Target, a Crp/Fnr family transcriptional regulator from Gammaproteobacteria (possibly one domain of it): MRLASKEPGSREARRLLDIFERLDEADRRTLLRFAEFLAQSTGAEASVPEARAVPEPKPIPRPPDESVVKAIRRLSDTYFMLDKEPLLNETSSLMAQHVMQGRAAAEVIDELERLFREAYERLLAQGP

Starting design, a 63-residue minibinder: QSERDRRRRRSRRALRRLIMAIVRAVVEMIFEGLDGGGDDDDDSIMRLLRRLVRMVMRILDAA

Computed backbone of the complex, before any changes:
């Protein structure tokens, strides 16, 4: 009766629980966040084109005297629906222009806003 | 003399690649939300990057 489980998940669930109990509170929280992320990803099936509406960007205002790091974080949150992988090279190039070439933060942030906005407009054009 | 110039150019390229790799890693960290998220963390990242750039610029100027 005990462990008459025919499923590998039952054994793996017990092992996961044993590990969870040995972790401290911070690591437990981290593990839960990873598990929730993975569970959400597993539930994502092949996209059904007619089912998805593109969310609107969050209305996060640009602060005065913003740093480039802060701007990248703000824009990533503003455009949370974007796949960031295609933006990585250009975002890195813009930060490098600030850091290595001395380009003003405000100018770099202007270009970052354009980059993210254009990516969002591309996502809209693809539509459902 | 020509070989020293080539070695100097190779060193500058290697340092630029290193800085670019670090910048890219920082951007990836920000995108994934692994940077801690606080104002103090933002200042620390910028301070580290500025120090790294200053160090590299000194090395390039000394060459």
């Amino acid at each position: 009766m005990r462990l008459a489980s025919k499923e590998p998940g039952s054994r793996e669930a017990r092992r996961l629980l044993d590990i969870f109990e040995r972790l401290d509170e911070a690591d437990r929280r981290t593990l839960l966040r990873f598990a929730e992320f993975l569970a959400q990803s597993t539930g994502a099936e092949a996209s059904v084109p007619e089912a998805r509406a593109v969310p609107e960007p969050k209305p996060i205002p640009r602060p005065p005297d913003e740093s480039v790091v802060k701007a990248i974080r703000r824009l990533s949150d503003t455009y949370f629906m974007l796949d960031k992988e295609p933006l990585l090279n250009e975002t890195s190039s813009l930060m490098a222009q600030h850091v290595m070439q001395g380009r003003a933060a405000a100018e770099v942030i202007d270009e970052l806003e354009r980059l993210f906005r254009e990516a969002y407009e591309r996502l809209l054009a693809q539509g459902p | 003399q020509s070989e020293r110039d080539r070695r100097r150019r190779r060193s500058r390229r290697a340092l630029r690649r290193l800085i670019m790799a670090i910048v890219r890693a920082v951007v990836e960290m920000i995108f994934e939300g692994l940077d801690g998220g606080g104002d103090d963390d933002d200042d620390s990242i910028m301070r580290l990057l500025r120090r790294l750039v200053r160090m590299v610029m000194r090395i390039l100027d000394a060459a």

The site is largely helical. The binder's two helices, joined by a loop, meet a mostly nonpolar surface that includes target Val69, Ile72, Leu88, Met95, Val99 and Met100, with target Lys70 and Arg73 supplying positive charge nearby. All structures and binding outcomes described here come from computational prediction and have not been measured.

Step 1 makes Val23→Trp and Gly36→Tyr. Judged against the starting design, the predicted hold on the target is far looser. Binder Val23, in the first helix, rests against target Ser92 and Met95, while loop residue Gly36 grazes target Arg73. The variant cannot be placed reliably, so crowding by either large ring is only a possible cause. Neither change is kept.

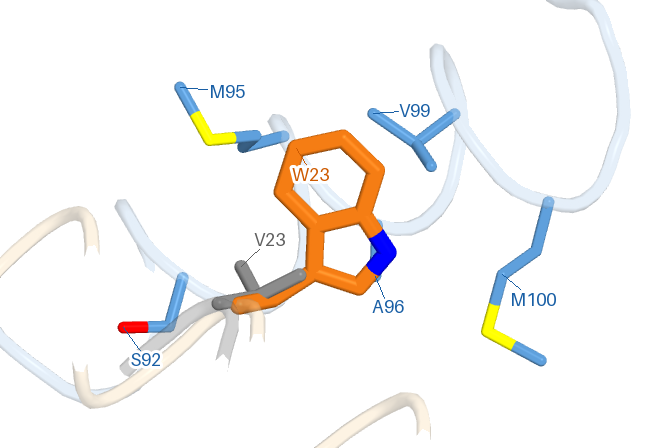
Val23→Trp overlaid on the earlier pose near target Ser92, Met95 and Ala96, with the old side chain gray, the new one orange and target residues blue. In every panel, a dashed line is a polar contact in that particular model; the text counts only contacts that most of the models share.

Step 2 pairs Val23→Ile with Asp42→Leu, and the variant is predicted to bind more tightly. Binder Ile23 keeps the valine's contacts and extends to target Ala96. In the second helix, Leu42 gives up a salt bridge to target Arg73 but lies against target Val69, Lys70 and Arg73, while binder Asp43 pairs with that lysine. Either change may help by burying more nonpolar surface. This becomes the working design.

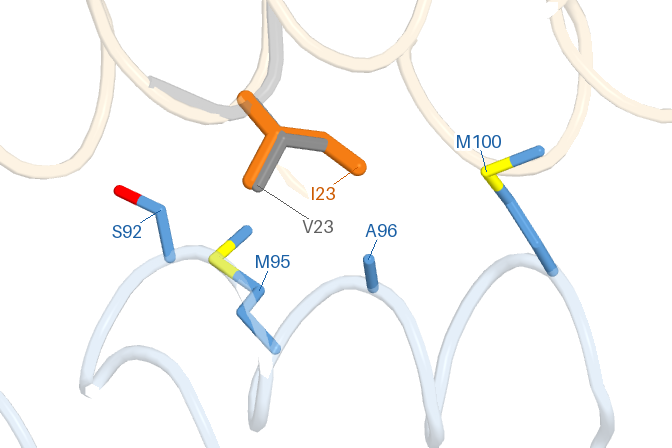
Val23→Ile with target Ser92, Met95, Ala96 and Met100.

Step 3 puts Met46→Glu, Leu48→Glu and Arg50→Phe on the second helix, and computed binding rises. Binder Met46 touches target Val69, Met95 and Val99; Glu46 keeps Val69 and hydrogen-bonds to target Ser67 and His98. Binder Phe50 trades the arginine's hydrogen bond to His98 for packing against His98 and Val99, and Glu48 only brushes target Thr30. The new polar and aromatic contacts plausibly complement each other. All three changes are carried forward.

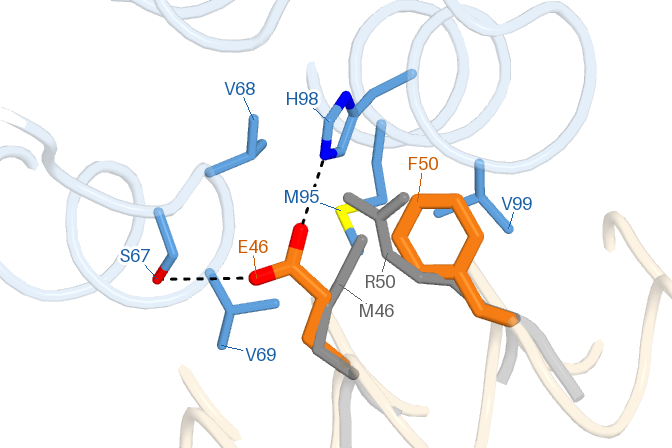
Met46→Glu and Arg50→Phe near target Ser67, Val69, His98 and Val99, with the old binder overlaid on the new pose.

Step 4 tries Leu18→Lys and Ile19→Val, which are predicted to tie with the working design. Binder position 18 loses only a glancing contact with target Leu16, and the shorter Val19 still reaches target Met100. The working design stands.

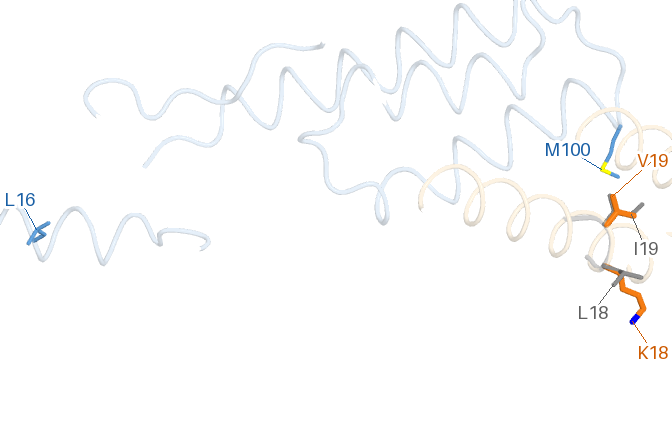
Ile19→Val and Leu18→Lys with target Leu16 and Met100.

For step 5, Arg16→Ile with Met55→Ala, the prediction is flat binding. Binder Ile16 meets target Met100 more lightly than the arginine does, and Ala55 loses the methionine's contact with target Leu23. Neither contact appears critical, and the pair is set aside.

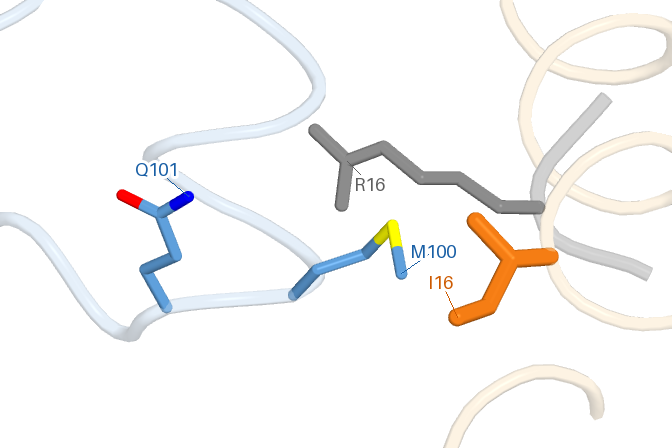
Arg16→Ile with target Met100 and Gln101.

Step 6 combines Phe31→Glu, Glu46→Leu and Glu48→Leu. The modelled hold is far looser than the working design's, and no dependable pose emerges. Binder Phe31 normally sits among target Ile72, Ser76, Lys84, Leu88, Thr91 and Phe116, a largely nonpolar pocket where a carboxylate would be costly to bury. Leu46 also cannot form the glutamate's hydrogen bonds. Either could explain the loss, and nothing is retained.

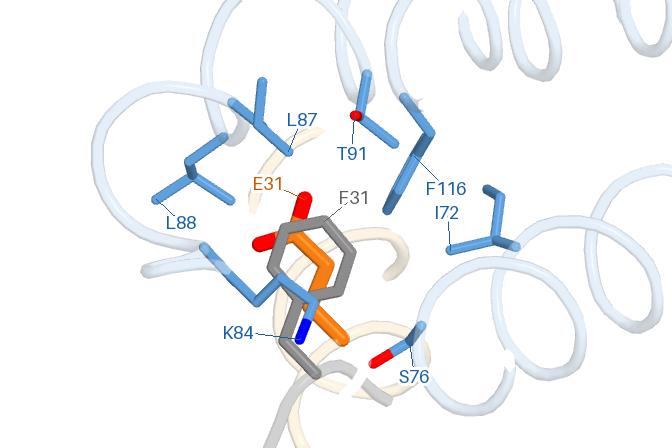
Phe31→Glu overlaid on the earlier pose, among target Ile72, Lys84, Leu88, Thr91 and Phe116.

With Glu32→Gln, Glu48→Gln and Arg51→Lys in step 7, the binder is expected to bind much like the working design. Faint contacts with target Ala44 and Thr30 disappear, as does the salt bridge from binder Arg51 to target Asp27. Binder Asp39 gains one with target Arg73, which may compensate. The changes are dropped.

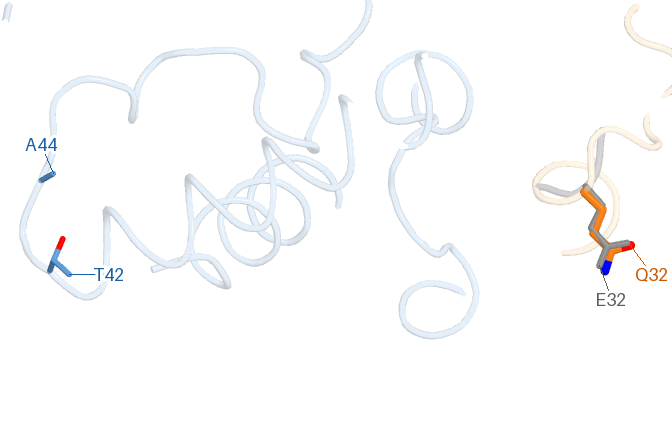
Glu32→Gln with target Thr42 and Ala44.

Step 8 introduces Leu18→Val, Asp43→Glu and Met55→Leu, leaving computed binding level. The longer binder Glu43 preserves the salt bridge to target Lys70 and hydrogen-bonds to target Ser67, but binder Glu46 loses its own bond to that serine, suggesting an even exchange. Binder Val18 and Leu55 make no lasting contact. None is adopted.

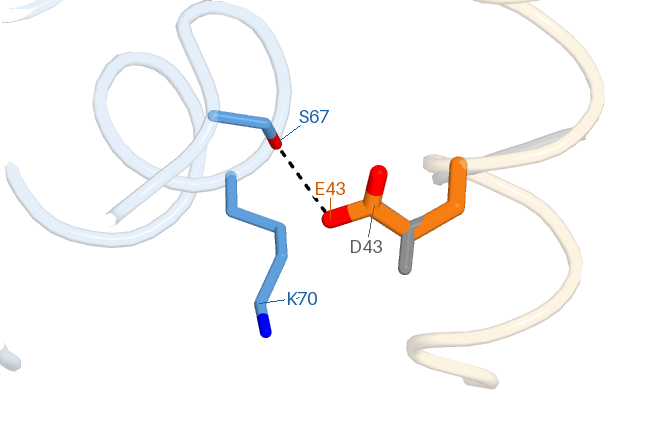
Asp43→Glu with target Ser67 and Lys70.

Step 9 makes Leu18→Met, Glu28→Ala and Glu46→Asp, and is predicted to lose to the working design. Binder Met18 stays clear of the target, and Ala28 settles against target Leu88. Binder Asp46 still touches target Val69 but no longer bonds to Ser67 or His98. Being one methylene short is the likeliest cause, although it is not tested alone. The variant is discarded.

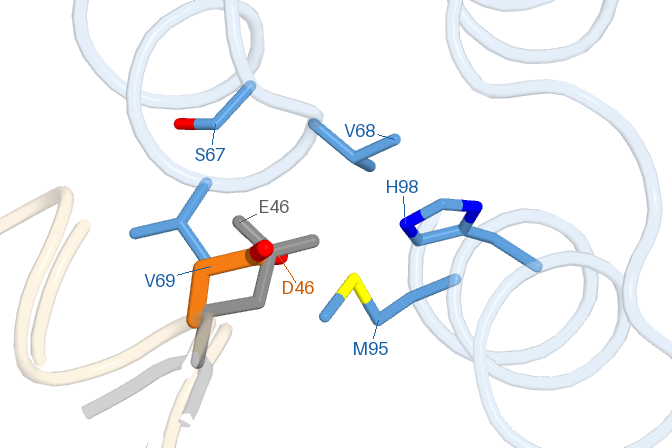
Glu46→Asp with target Ser67, Val69 and His98.

For Ile23→Gly and Phe50→Leu in step 10, the forecast is weaker binding. Binder Gly23 abandons target Ser92, Met95 and Ala96, and glycine also tends to destabilize helices. Binder Leu50 keeps target Val99 but loses His98. Both changes remove packing, so either may be responsible, and neither is kept.

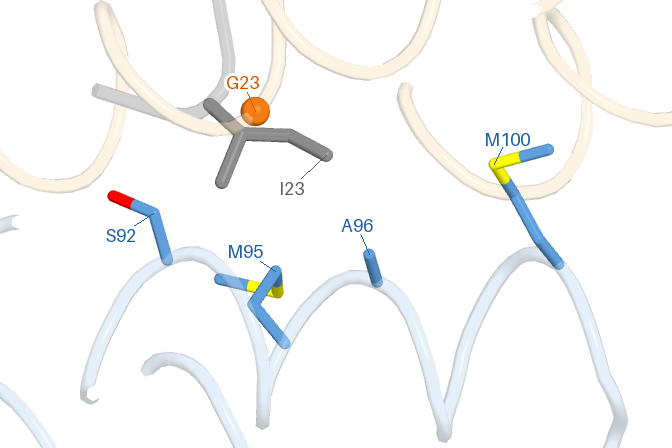
Ile23→Gly with target Ser92, Met95, Ala96 and Met100.

Step 11 brings Arg16→Lys, Arg24→Met and Leu34→Met, and the predicted hold is neither firmer nor looser. Binder Lys16 still meets target Met100, and Met24 keeps target Leu88 while adding Ser92, though binder Met20 loses target Ala96. Loop residue Met34 makes no stable contact. Position 24 appears able to manage without a charge. The working design is unchanged.

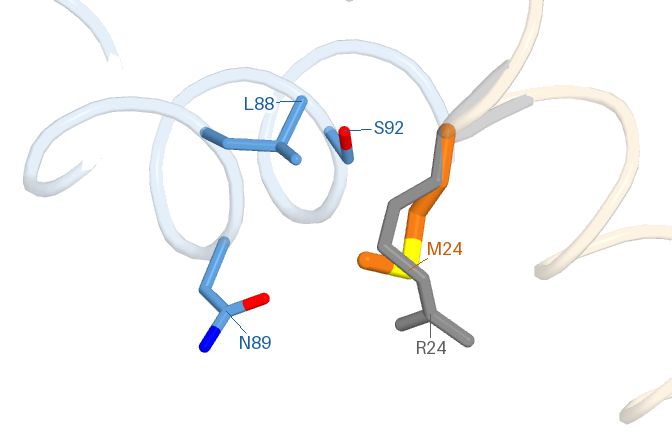
Arg24→Met with target Leu88, Asn89 and Ser92.

Step 12, Phe31→Met with Phe50→Tyr, gives a binder expected to match the working design. Binder Met31 retains target Lys84, Leu88 and Thr91 but loses Ile72, Ser76 and Phe116. Binder Tyr50 keeps the ring's packing and adds a hydrogen bond to target His98. Either the pocket tolerates a flexible nonpolar residue or the tyrosine offsets a loss. Both phenylalanines stay.

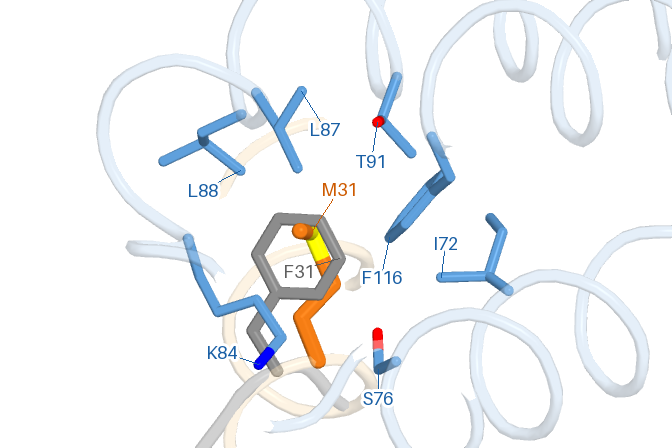
Phe31→Met with target Ile72, Ser76, Lys84, Leu88, Thr91 and Phe116.

Step 13 places Leu18→Tyr, Ile23→Phe and Ile30→Thr on the first helix, and computed binding falls sharply. Binder Tyr18 makes no persistent contact, and Thr30 brings a polar group to the isoleucine's place against target Ile72 and Arg73. Binder Phe23 leaves target Ser92 and reaches Val99 and Met100, while binder Glu46 loses its bond to target His98. The ring may be displacing the helices, though the threonine could also contribute. All three are rejected.

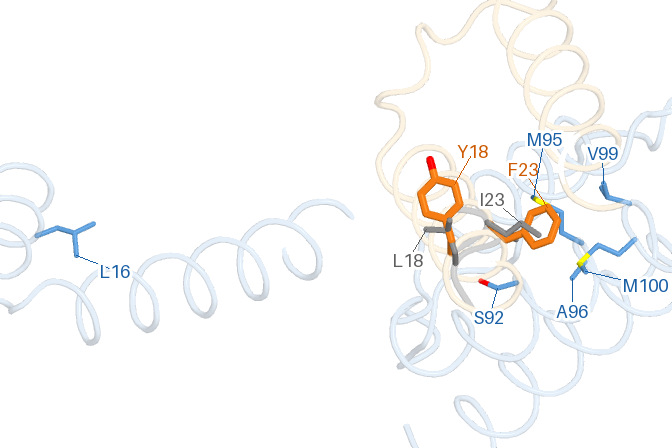
Ile23→Phe and Leu18→Tyr with target Leu16, Ser92, Met95, Val99 and Met100.

In step 14, Ala21→Ile and Glu28→Tyr are predicted to draw with the working design. Binder position 21 loses a slight contact with target Leu38, and Tyr28, like the glutamate, only skims target Leu88. The added bulk finds little to cover and is not retained.

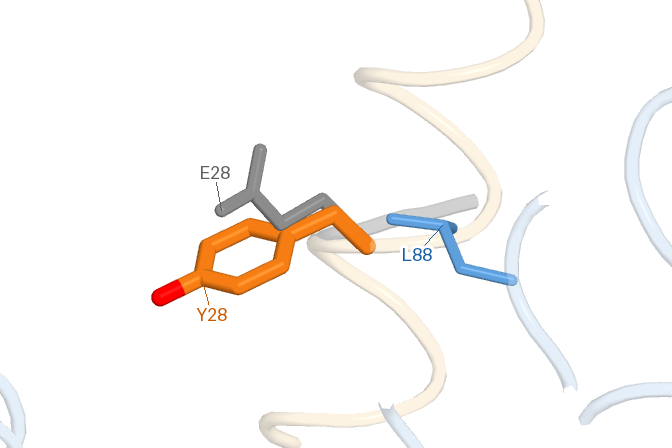
Glu28→Tyr beside target Leu88, with the old binder overlaid on the new pose.

For step 15, Glu28→Arg with Leu49→Ile, predicted binding is flat. Binder Arg28 forms a salt bridge with target Glu85 and leans on Leu88, while binder position 49 shifts from target Phe34 to Val99. An exposed ion pair may be worth little, or the shift may cancel its benefit. Neither change is adopted.

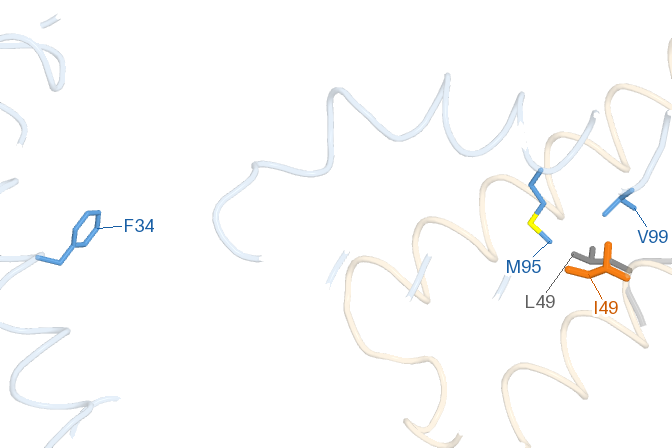
Leu49→Ile with target Phe34, Met95 and Val99.

Step 16 makes Ile30→Val and Ile59→Gln, and the modelled hold is about as firm as the working design's. Binder Val30 still touches target Ile72 and Arg73, so a smaller nonpolar residue seems sufficient. Binder Gln59 loses contact with target Ile19, while Glu46 gains backbone hydrogen bonds to target Val68 and Val69. The working design stands.

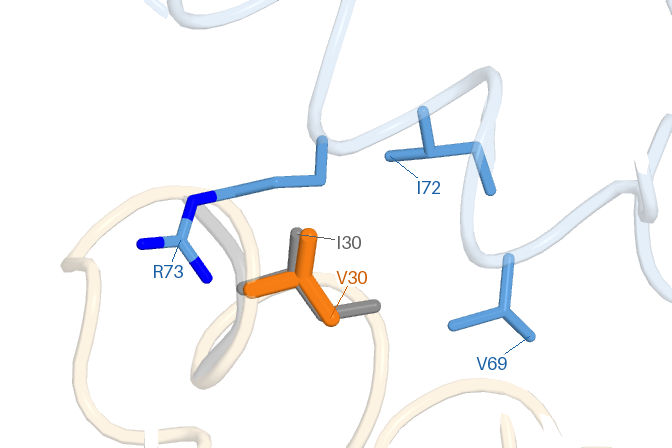
Ile30→Val with target Val69, Ile72 and Arg73.

With Arg16→Ile, Met29→Thr and Leu34→Gly in step 17, the binder is predicted to bind more tightly. Binder Ile16 stays on target Met100, Thr29 adds target Leu38 to the methionine's contact with Phe37, and Gly34 gives up a faint touch on target Ala44. Binder Val26, Ile30 and Leu42 now also meet target Phe37, although Asp35 loses its salt bridge to target Arg73. Ile16 brings no gain in step 5, so the smaller residue at 29 or the more flexible loop may be what lets the helices close around Phe37. All three changes enter the working design.

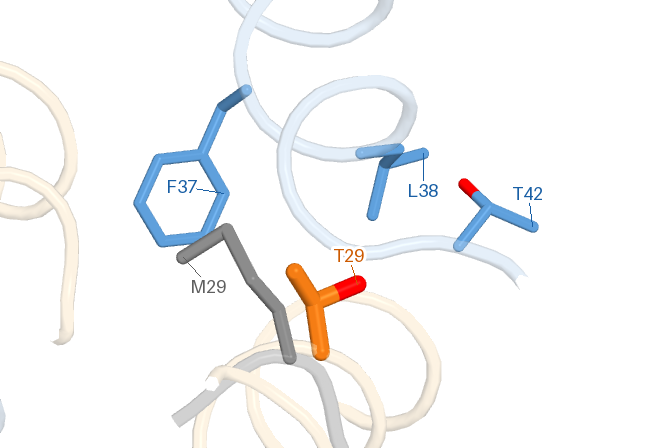
Met29→Thr with target Phe37, Leu38 and Thr42.

Step 18 adds Gly36→Leu and Ser44→Ile, and computed binding stays level. Binder Leu36 exchanges a backbone hydrogen bond to target Arg73 for contact with target Phe37. Binder Ile44 likewise replaces a hydrogen bond to target Arg33 with packing against it. The trades appear to balance, and neither is kept.

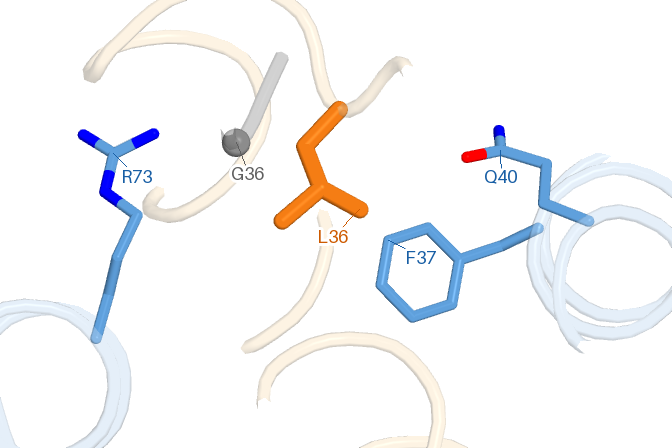
Gly36→Leu with target Phe37, Gln40 and Arg73.

The best design is that of step 17, carrying Arg16→Ile, Val23→Ile, Met29→Thr, Leu34→Gly, Asp42→Leu, Met46→Glu, Leu48→Glu and Arg50→Phe. It is predicted to bind far better than the starting design, with a confidently modelled interface.

Final design: QSERDRRRRRSRRALIRLIMAIIRAVVETIFEGGDGGGDDDLDSIERELFRLVRMVMRILDAA

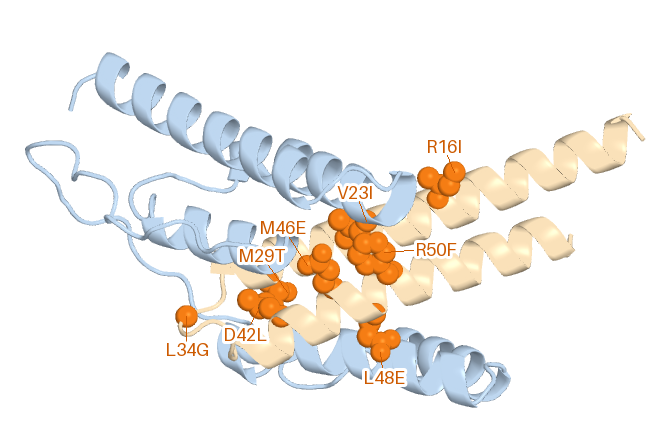
The final complex, with the target pale blue, the binder pale orange and side chains that differ from the start as orange spheres.

The predictions favor a nonpolar core with polar contacts along its edge, although every preference is inferred from changes made in combination. On the first helix, they favor isoleucine at binder position 23 against target Ser92, Met95 and Ala96, isoleucine or valine at 30, and phenylalanine, or possibly methionine, at 31 in the pocket by target Leu88. Binder Val26, Thr29, Ile30, Leu42 and Ile45 gather around target Phe37, with glycine at 34 in the adjoining loop.

On the second helix, the predictions favor an acidic residue at binder position 43 for target Lys70, glutamate at 46 to reach target Ser67 and His98, and an aromatic ring at 50 against target His98 and Val99. Extra bulk or a new salt bridge at 28 brings no evident gain. The changes to avoid, each seen in a variant with weaker predicted binding, are glycine or a large aromatic at 23, a polar residue at 30, a charge at 31, aspartate or leucine at 46, and loss of the ring at 50.